# Reading an antibody interface with acyl carrier protein

The target was acyl carrier protein from Lactococcus lactis subsp. cremoris: MAVFEKVQDIIVDELGKEKEEVTLETSFEELDADSLDLFQIINDIEDEFDVEVDTEADMKTVADLVKYVENNK

The starting binder was an antibody Fv: VH: QITLKESGPTLVKPTQTLTLTCTVSGFSLTEYLVHWIRQPPGKALEWLGVITEKGRTRYNAAFMSRLTITKDNSKNQVVLTMNNMDPVDTATYYCARVEGLILSFAYWGQGTLVTVSS VL: DIQMTQSPSSLSASVGDRVTITCKASQDIYKVLAWYQQKPGKAPKLLIYDATKRATGVPDRFSGSGYGTDFTFTISSLQPEDIATYFCQQFNGTSFTFGQGTKLEIK

Here is the predicted structure of the unmutated complex.
């Protein structure tokens, strides 16, 4: 499964959104995610991909997160 | 300069409701979470709850039945309300802020000691 | 519920000594672990976040290590001003939990 599809599944599960609402261009602000939601998404990403995500990074969109995972797995 | 300051009564009788206000400066409540944490004398810190930048709340399960956190973004105030106080609730109450996605409390108020006693 | 078990509960050491304090989490918390210093009558001060990273302005003698469930905090060369209580803190996506603390004294 490609990185985006796994990230999308995690976001859908955590935020209770539809897959259609989550694209590479989608921002976490558009998803009405708060900082605790984003923490949980990042934690699930770290577990899924066995990566360490820099919590100081400013990630605004789904694409930011996917790019980070692809560069660090 | 980021500051947080707790204010409210220092003495509360059992069964009464405690209301504490955290006044913040140097940051916007629309961008950062504010937590309430307490420390009974000589004991470990206890997390009470948080209000997020979007106004959602999460509470420690041990306190959630009697705890309410609200805020007023324009007044830079976060308010803790805790019902049915008991002498075991005697503690120093802090408000605190995390730094971004660093889920560690980088900024603390000075704390206010609340004594629950007849 | 995640419990944090901190060891030792108290510690006495000499200036210049290496001091080590541990926290064990009851569940995997990955790297989401912080260490605080608290002096009597004062609010806690953040020293270490994300298990290993020093907060701004924290001297090099303070360090942290660990991942998962076992975490260590170290003072490489104890100074007189380091007399305090030290404790860990975790966040697991639901709640924040603090260790019970280690009271550090200088003999």
């Amino acid at each position: 499964m490609a990185v985006f599809e796994k990230v999308q599944d995690i976001i859908v599960d955590e935020l209770g959104k539809e897959k259609e609402e989550v694209t590479l261009e989608t921002s976490f602000e558009e998803l009405d995610a708060d900082s605790l939601d984003l923490f949980q998404i990042i934690n699930d990403i770290e577990d899924e991909f066995d990566v360490e995500v820099d919590t100081e990074a400013d990630m605004k969109t789904v694409a930011d997160l996917v790019k980070y995972v692809e560069n660090n797995k | 300069q980021i500051t947080l300051k707790e204010s409210g009564p220092t003495l509360v009788k059992p069964t009464q409701t405690l209301t504490l206000t955290c006044t913040v400066s140097g940051f916007s409540l629309t961008e950062y979470l504010v937590h309430w944490i307490r420390q009974p004398p000589g004991k470990a810190l206890e997390w009470l709850g948080v209000i997020t930048e979007k106004g959602r709340t999460r509470y420690n399960a041990a306190f959630m039945s009697r705890l309410t956190i609200t805020k007023d973004n324009s007044k830079n105030q976060v308010v803790l309300t805790m019902n049915n106080m008991d002498p075991v609730d005697t503690a120093t109450y802090y408000c605190a802020r995390v730094e971004g996605l660093i889920l560690s409390f980088a900024y603390w108020g000075q704390g206010t000691l609340v004594t629950v006693s007849s | 519920d995640i419990q944090m078990t901190q060891s030792p509960s108290s510690l006495s050491a000499s200036v210049g000594d290496r001091v080590t304090i541990t926290c064990k989490a009851s569940q995997d918390i990955y790297k989401v672990l912080a260490w605080y210093q608290q002096k009597p009558g004062k609010a806690p001060k953040l020293l270490i976040y994300d298990a290993t990273k020093r907060a701004t302005g924290v001297p090099d003698r303070f360090s942290g290590s660990g991942y998962g469930t076992d975490f260590t905090f170290t003072i490489s060369s104890l100074q007189p001003e380091d007399i305090a209580t030290y404790f860990c803190q975790q966040f697991n996506g639901t709640s924040f939990t603090f260790g019970q603390g280690t009271k550090l004294e200088i003999k």

The site ran across helices and loops from Glu29 to Glu56 of the target. Hydrophobic Leu36, Leu38 and Phe39 were flanked by two acidic groups, one including Asp32, Asp34 and Asp37, the other Glu46, Asp47 and Glu52.

Binder residues carry H: for the heavy chain or L: for the light chain, and target residues have no prefix. Numbering is sequential along each chain. All structures and binding outcomes here were computed, and none was measured.

## 1. H:p.Leu33Gln

H:Leu33 in CDR-H1 rested against Ser35 and Leu36. By the score, the mutant was level with the parent sequence, meaning the best design so far, and was not kept. Glutamine still touched Leu36 and hydrogen-bonded to Ser35, apparently an even exchange for the lost packing.

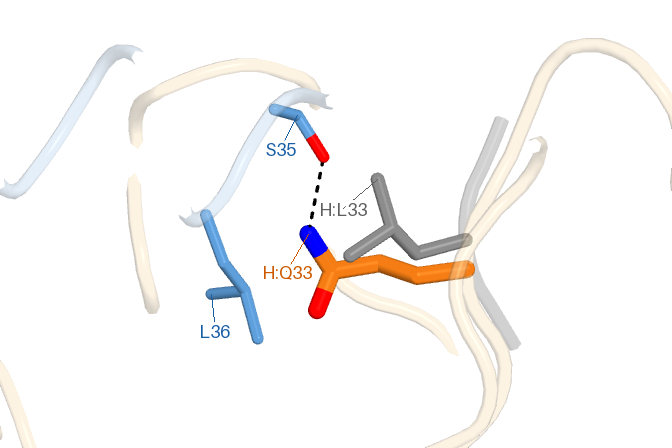
H:p.Leu33Gln near Ser35 and Leu36, with the old side chain gray, the new one orange and target residues blue. The close-ups each come from a single predicted structure, whose polar contacts are dashed; the description keeps to bonds found in a majority of the models.

## 2. H:p.Lys54Glu

H:Lys54 in CDR-H2 formed salt bridges with Glu29 and Asp32 and lay along Asp32, Ala33 and Asp34. Reversing its charge left the score about the same, so lysine stayed. Glutamate only grazed Ala33, and the binder shifted. New contacts, H:Leu101 with Phe39 and L:Lys53 with Glu52, may have offset the losses.

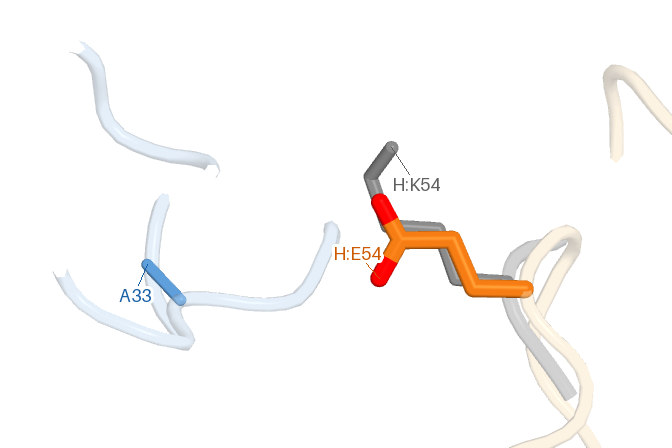
H:p.Lys54Glu near Ala33, with the old binder superimposed on the new pose.

## 3. H:p.Arg58Glu

H:Arg58, also in CDR-H2, touched Leu36 and paired with Asp37. The mutant scored much like the parent sequence and was set aside. Glutamate preserved the Leu36 contact but not the salt bridge, and H:Arg56 lost its bonds to Asp32 while gaining contact with Leu36. These charge pairs seemed dispensable.

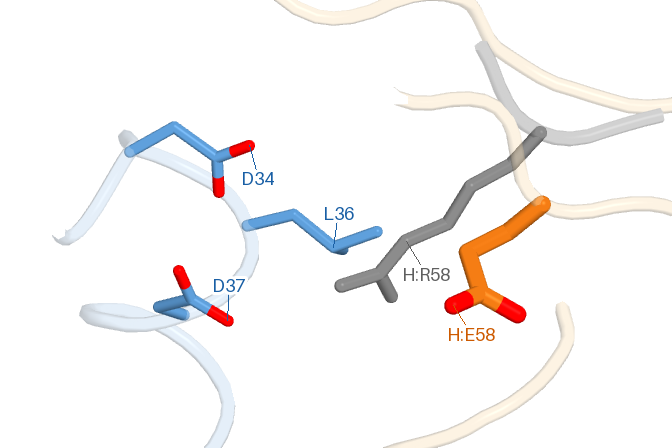
H:p.Arg58Glu with Asp34, Leu36 and Asp37.

## 4. H:p.Arg56His

In CDR-H2, H:Arg56 made salt bridges with Asp32, Asp34 and Asp37 and hydrogen-bonded to the Asp32 backbone. Histidine was neither superior nor inferior by the score, and arginine remained. The new ring scarcely reached Asp32 and Asp34, so the contacts did not explain the tolerance.

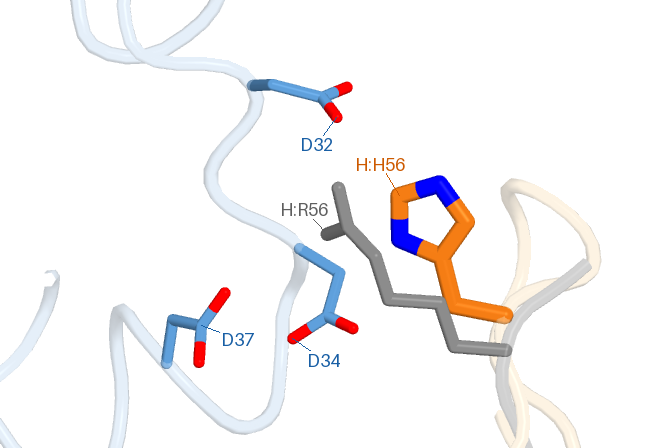
H:p.Arg56His with Asp32, Asp34 and Asp37.

## 5. L:p.Tyr49Phe

The framework residue L:Tyr49 hydrogen-bonded to Glu56. The score hardly moved, and the parent sequence stood. Lacking the hydroxyl, phenylalanine made little contact with Glu56, suggesting that the bond contributed little, perhaps because water could replace it.

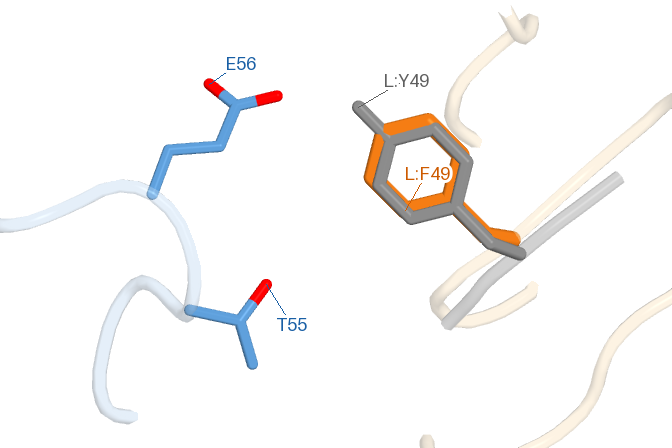
L:p.Tyr49Phe beside Thr55 and Glu56.

## 6. H:p.Leu103Met

H:Leu103 in CDR-H3 sat against Phe39. This mutant was superior by the score and became the parent sequence. Methionine reached both Leu36 and Phe39, while H:Glu53 and H:Leu101 gained packing against Ser35. Its longer, flexible side chain probably fitted the hydrophobic patch better than branched leucine.

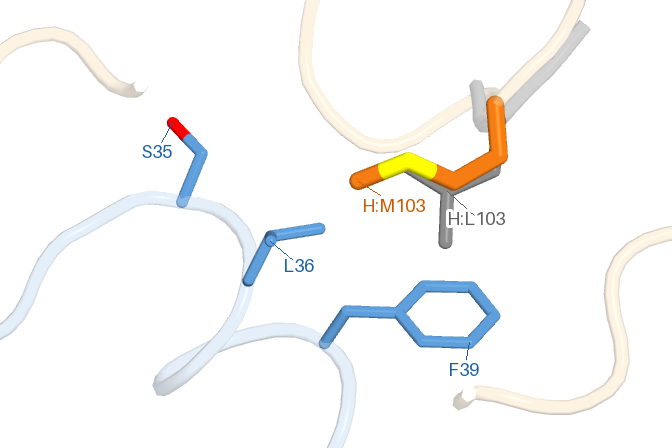
H:p.Leu103Met with Ser35, Leu36 and Phe39.

## 7. L:p.Val32Tyr

L:Val32 in CDR-L1 contacted only Phe39. Tyrosine proved superior by the score and was carried forward. It packed against Phe39, Glu46 and Thr55 and hydrogen-bonded to Glu46, while H:Ile102 gained contact with Glu56. An aromatic ring with a polar tip likely suited this border between hydrophobic and acidic surfaces.

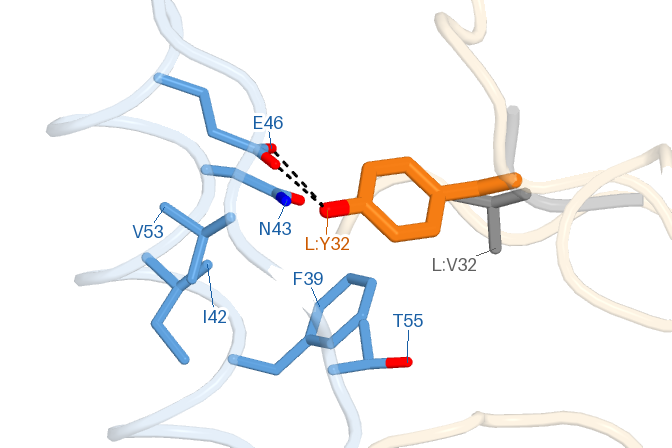
L:p.Val32Tyr among Phe39, Ile42, Asn43, Glu46, Val53 and Thr55.

## 8. H:p.Lys54Ser

H:Lys54 still paired with Glu29 and Asp32 and touched Asp34. By the score, serine was inferior, and it was dropped. Its hydrogen bond to Asp34 replaced lysine's salt bridges and packing. Lost charge alone was an unlikely explanation, since glutamate had been tolerated in the earlier parent sequence. Serine may have lacked the compensating shift seen in that mutant.

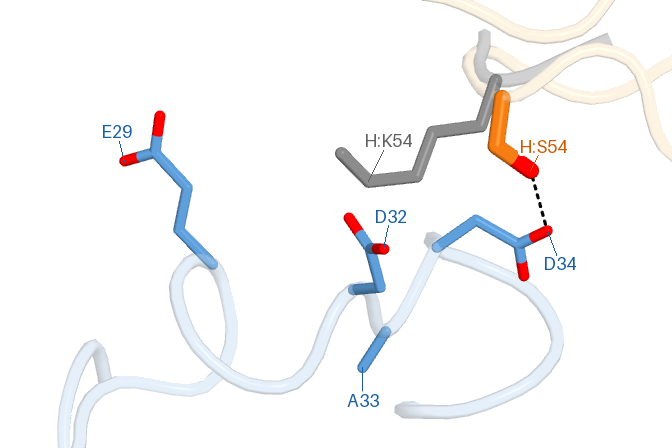
H:p.Lys54Ser with Glu29, Asp32, Ala33 and Asp34.

## 9. H:p.Glu53Asp

H:Glu53 in CDR-H2 lay against Asp34 and Ser35, hydrogen-bonding to the serine's side chain and backbone. The mutation gave an inferior score and was not retained. Aspartate fell almost out of contact with both residues, and L:Tyr32 lost Thr55. With charge unchanged, the shorter reach was the probable cause.

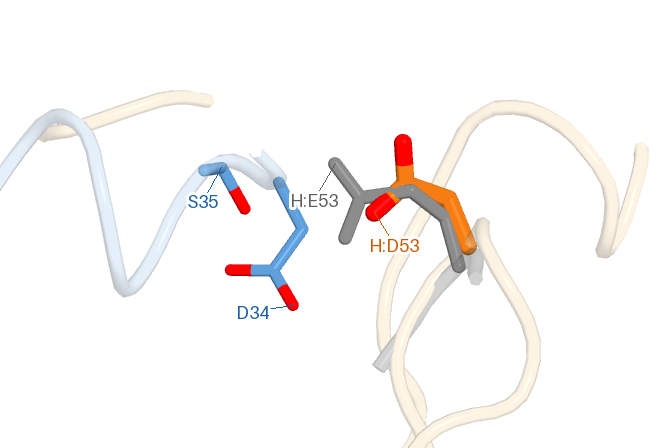
H:p.Glu53Asp beside Asp34 and Ser35.

## 10. L:p.Tyr30Lys

L:Tyr30 in CDR-L1 hydrogen-bonded to Asp47 in the parent sequence. Lysine was superior by the score and was adopted. It formed salt bridges with Glu46 and Asp47, packed along Glu46, and hydrogen-bonded to the side chain and backbone of Asn43. A flexible, positive side chain appeared well matched to this acidic helix face.

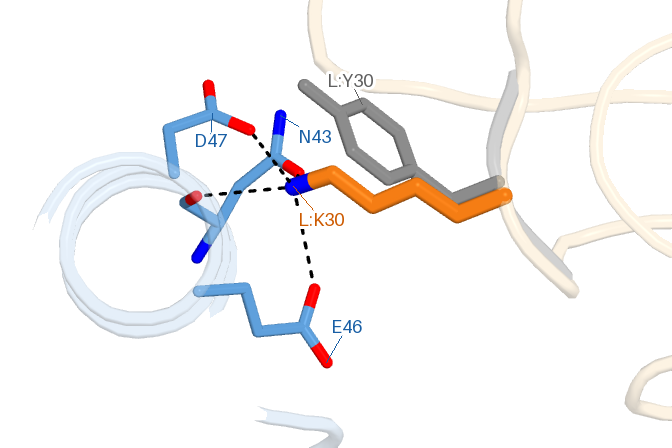
L:p.Tyr30Lys with Asn43, Glu46 and Asp47.

## 11. L:p.Lys30Arg

The newly installed L:Lys30 engaged Asn43, Glu46 and Asp47. Arginine came out inferior by the score, so lysine stayed. Both salt bridges and the bond to the Asn43 side chain survived, but the backbone bond and Glu46 packing did not. The broader guanidinium group probably fitted less well despite its equal charge.

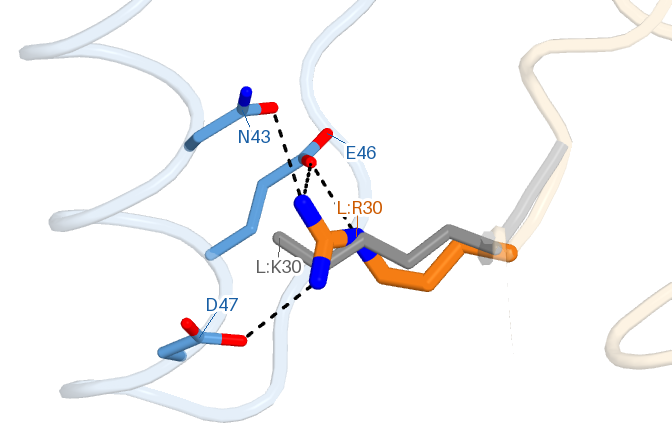
L:p.Lys30Arg with Asn43, Glu46 and Asp47.

## 12. H:p.Leu101Val

H:Leu101 in CDR-H3 touched Ser35 and Leu38. Mutant and parent sequence were comparable by the score, and leucine was kept. Valine held both contacts and added Thr55, suggesting that a smaller hydrophobic residue could do the same work.

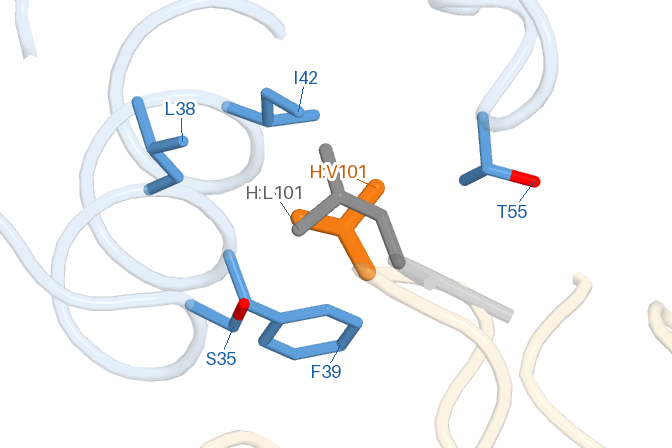
H:p.Leu101Val among Ser35, Leu38, Phe39, Ile42 and Thr55.

## 13. H:p.Leu101Ile

The same leucine, against Ser35 and Leu38, was changed to isoleucine. The score was essentially unchanged, and the mutation was left out. Isoleucine made the same contacts as valine, while H:Ile102 lost Glu56. This position seemed indifferent to the branching of an aliphatic side chain.

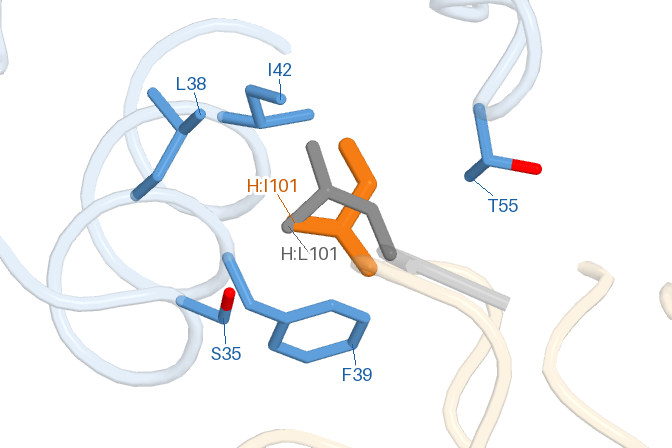
H:p.Leu101Ile among Ser35, Leu38, Phe39, Ile42 and Thr55.

## 14. L:p.Lys31Trp

L:Lys31 in CDR-L1 packed and formed a salt bridge with Glu52, and hydrogen-bonded to the Val53 backbone. Inferior by the score, the mutant was discarded. Tryptophan leaned on Glu46 and Glu52 but made neither polar interaction. L:Lys30 and L:Tyr32 also lost packing against Glu46, and the tyrosine lost Thr55, so the cost may have spread along the loop.

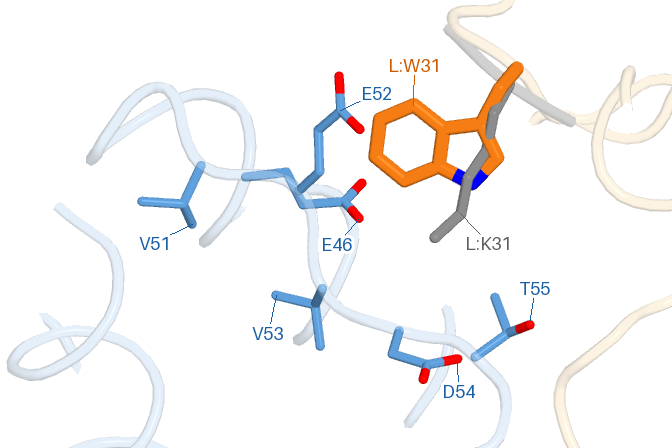
L:p.Lys31Trp with Glu46 and the stretch from Val51 to Thr55.

## 15. L:p.Lys31Thr

L:Lys31, bonded to Glu52 and Val53, was next replaced by threonine. The parent sequence remained superior by the score and was retained. Threonine merely brushed Glu52, and L:Tyr32 again lost packing against Glu46 and Thr55. Since large and small replacements both fell short, lysine's polar bonds probably mattered, perhaps also by positioning the neighboring tyrosine.

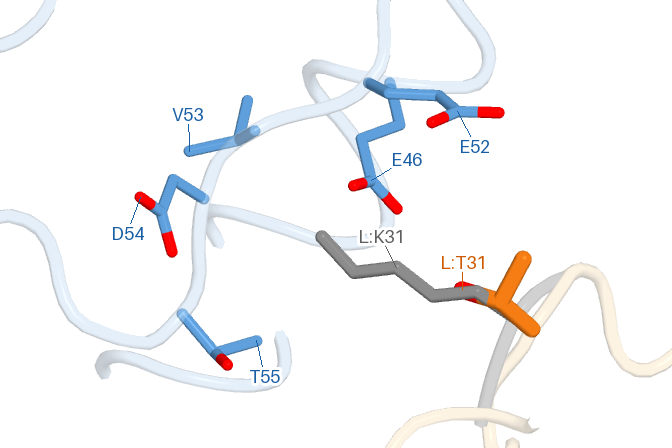
L:p.Lys31Thr with Glu46 and the stretch from Glu52 to Thr55.

## 16. H:p.Thr52Lys

H:Thr52 in CDR-H2 hydrogen-bonded to Asp34 and nestled against Asp34 and Leu36. The mutant was far inferior by the score and was rejected. Lysine kept that packing and gained salt bridges with Asp34 and Asp37, but threonine's hydrogen bond disappeared and H:Leu33 lost Ser35. These contacts hardly explained so large a drop, though a long side chain may have crowded the position.

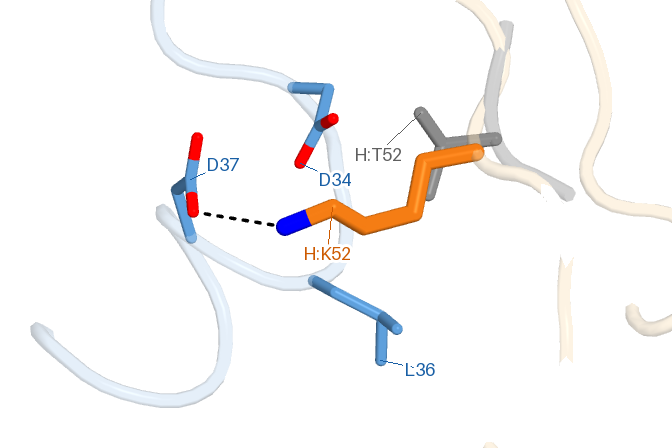
H:p.Thr52Lys with Asp34, Leu36 and Asp37.

## The resulting design and its lessons

The best design combined H:p.Leu103Met, L:p.Val32Tyr and L:p.Tyr30Lys. It was far superior to the start by the score, and its interface was predicted with confidence.

Its sequence was: VH: QITLKESGPTLVKPTQTLTLTCTVSGFSLTEYLVHWIRQPPGKALEWLGVITEKGRTRYNAAFMSRLTITKDNSKNQVVLTMNNMDPVDTATYYCARVEGLIMSFAYWGQGTLVTVSS VL: DIQMTQSPSSLSASVGDRVTITCKASQDIKKYLAWYQQKPGKAPKLLIYDATKRATGVPDRFSGSGYGTDFTFTISSLQPEDIATYFCQQFNGTSFTFGQGTKLEIK

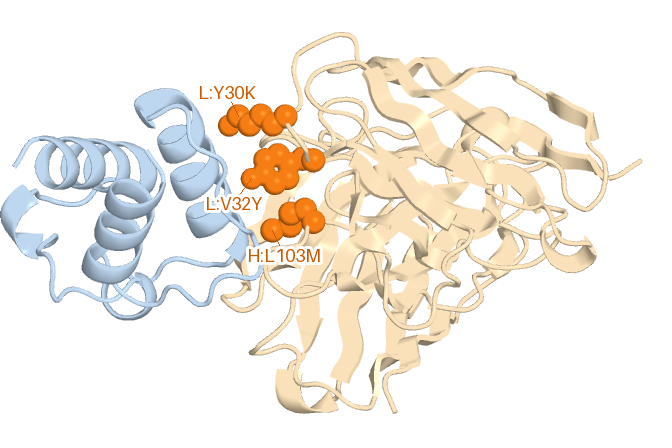
The final complex, with the target pale blue, the binder pale orange and side chains that differ from the start as orange spheres.

The predictions favored a binder that covered Leu36 and Phe39 with hydrophobic groups and met the surrounding acids with well-fitted polar ones. At the center, that meant flexible methionine at H:103 and tyrosine at L:32, alongside the untested L:Phe91. Toward Glu46, Asp47 and Glu52, it meant lysines at L:30 and L:31. Around Asp34 and Ser35, it meant small threonine at H:52 and the full reach of glutamate at H:53.

The substitutions tried at H:33, H:56, H:58, H:101 and L:49 made little difference, while H:54 accepted lysine or glutamate but fared worse with serine. The predictions argued against shortening H:Glu53, replacing either of those CDR-L1 lysines and, above all, placing lysine at H:52. Even on this acidic target, positive charge appeared to help only where the side chain also fitted.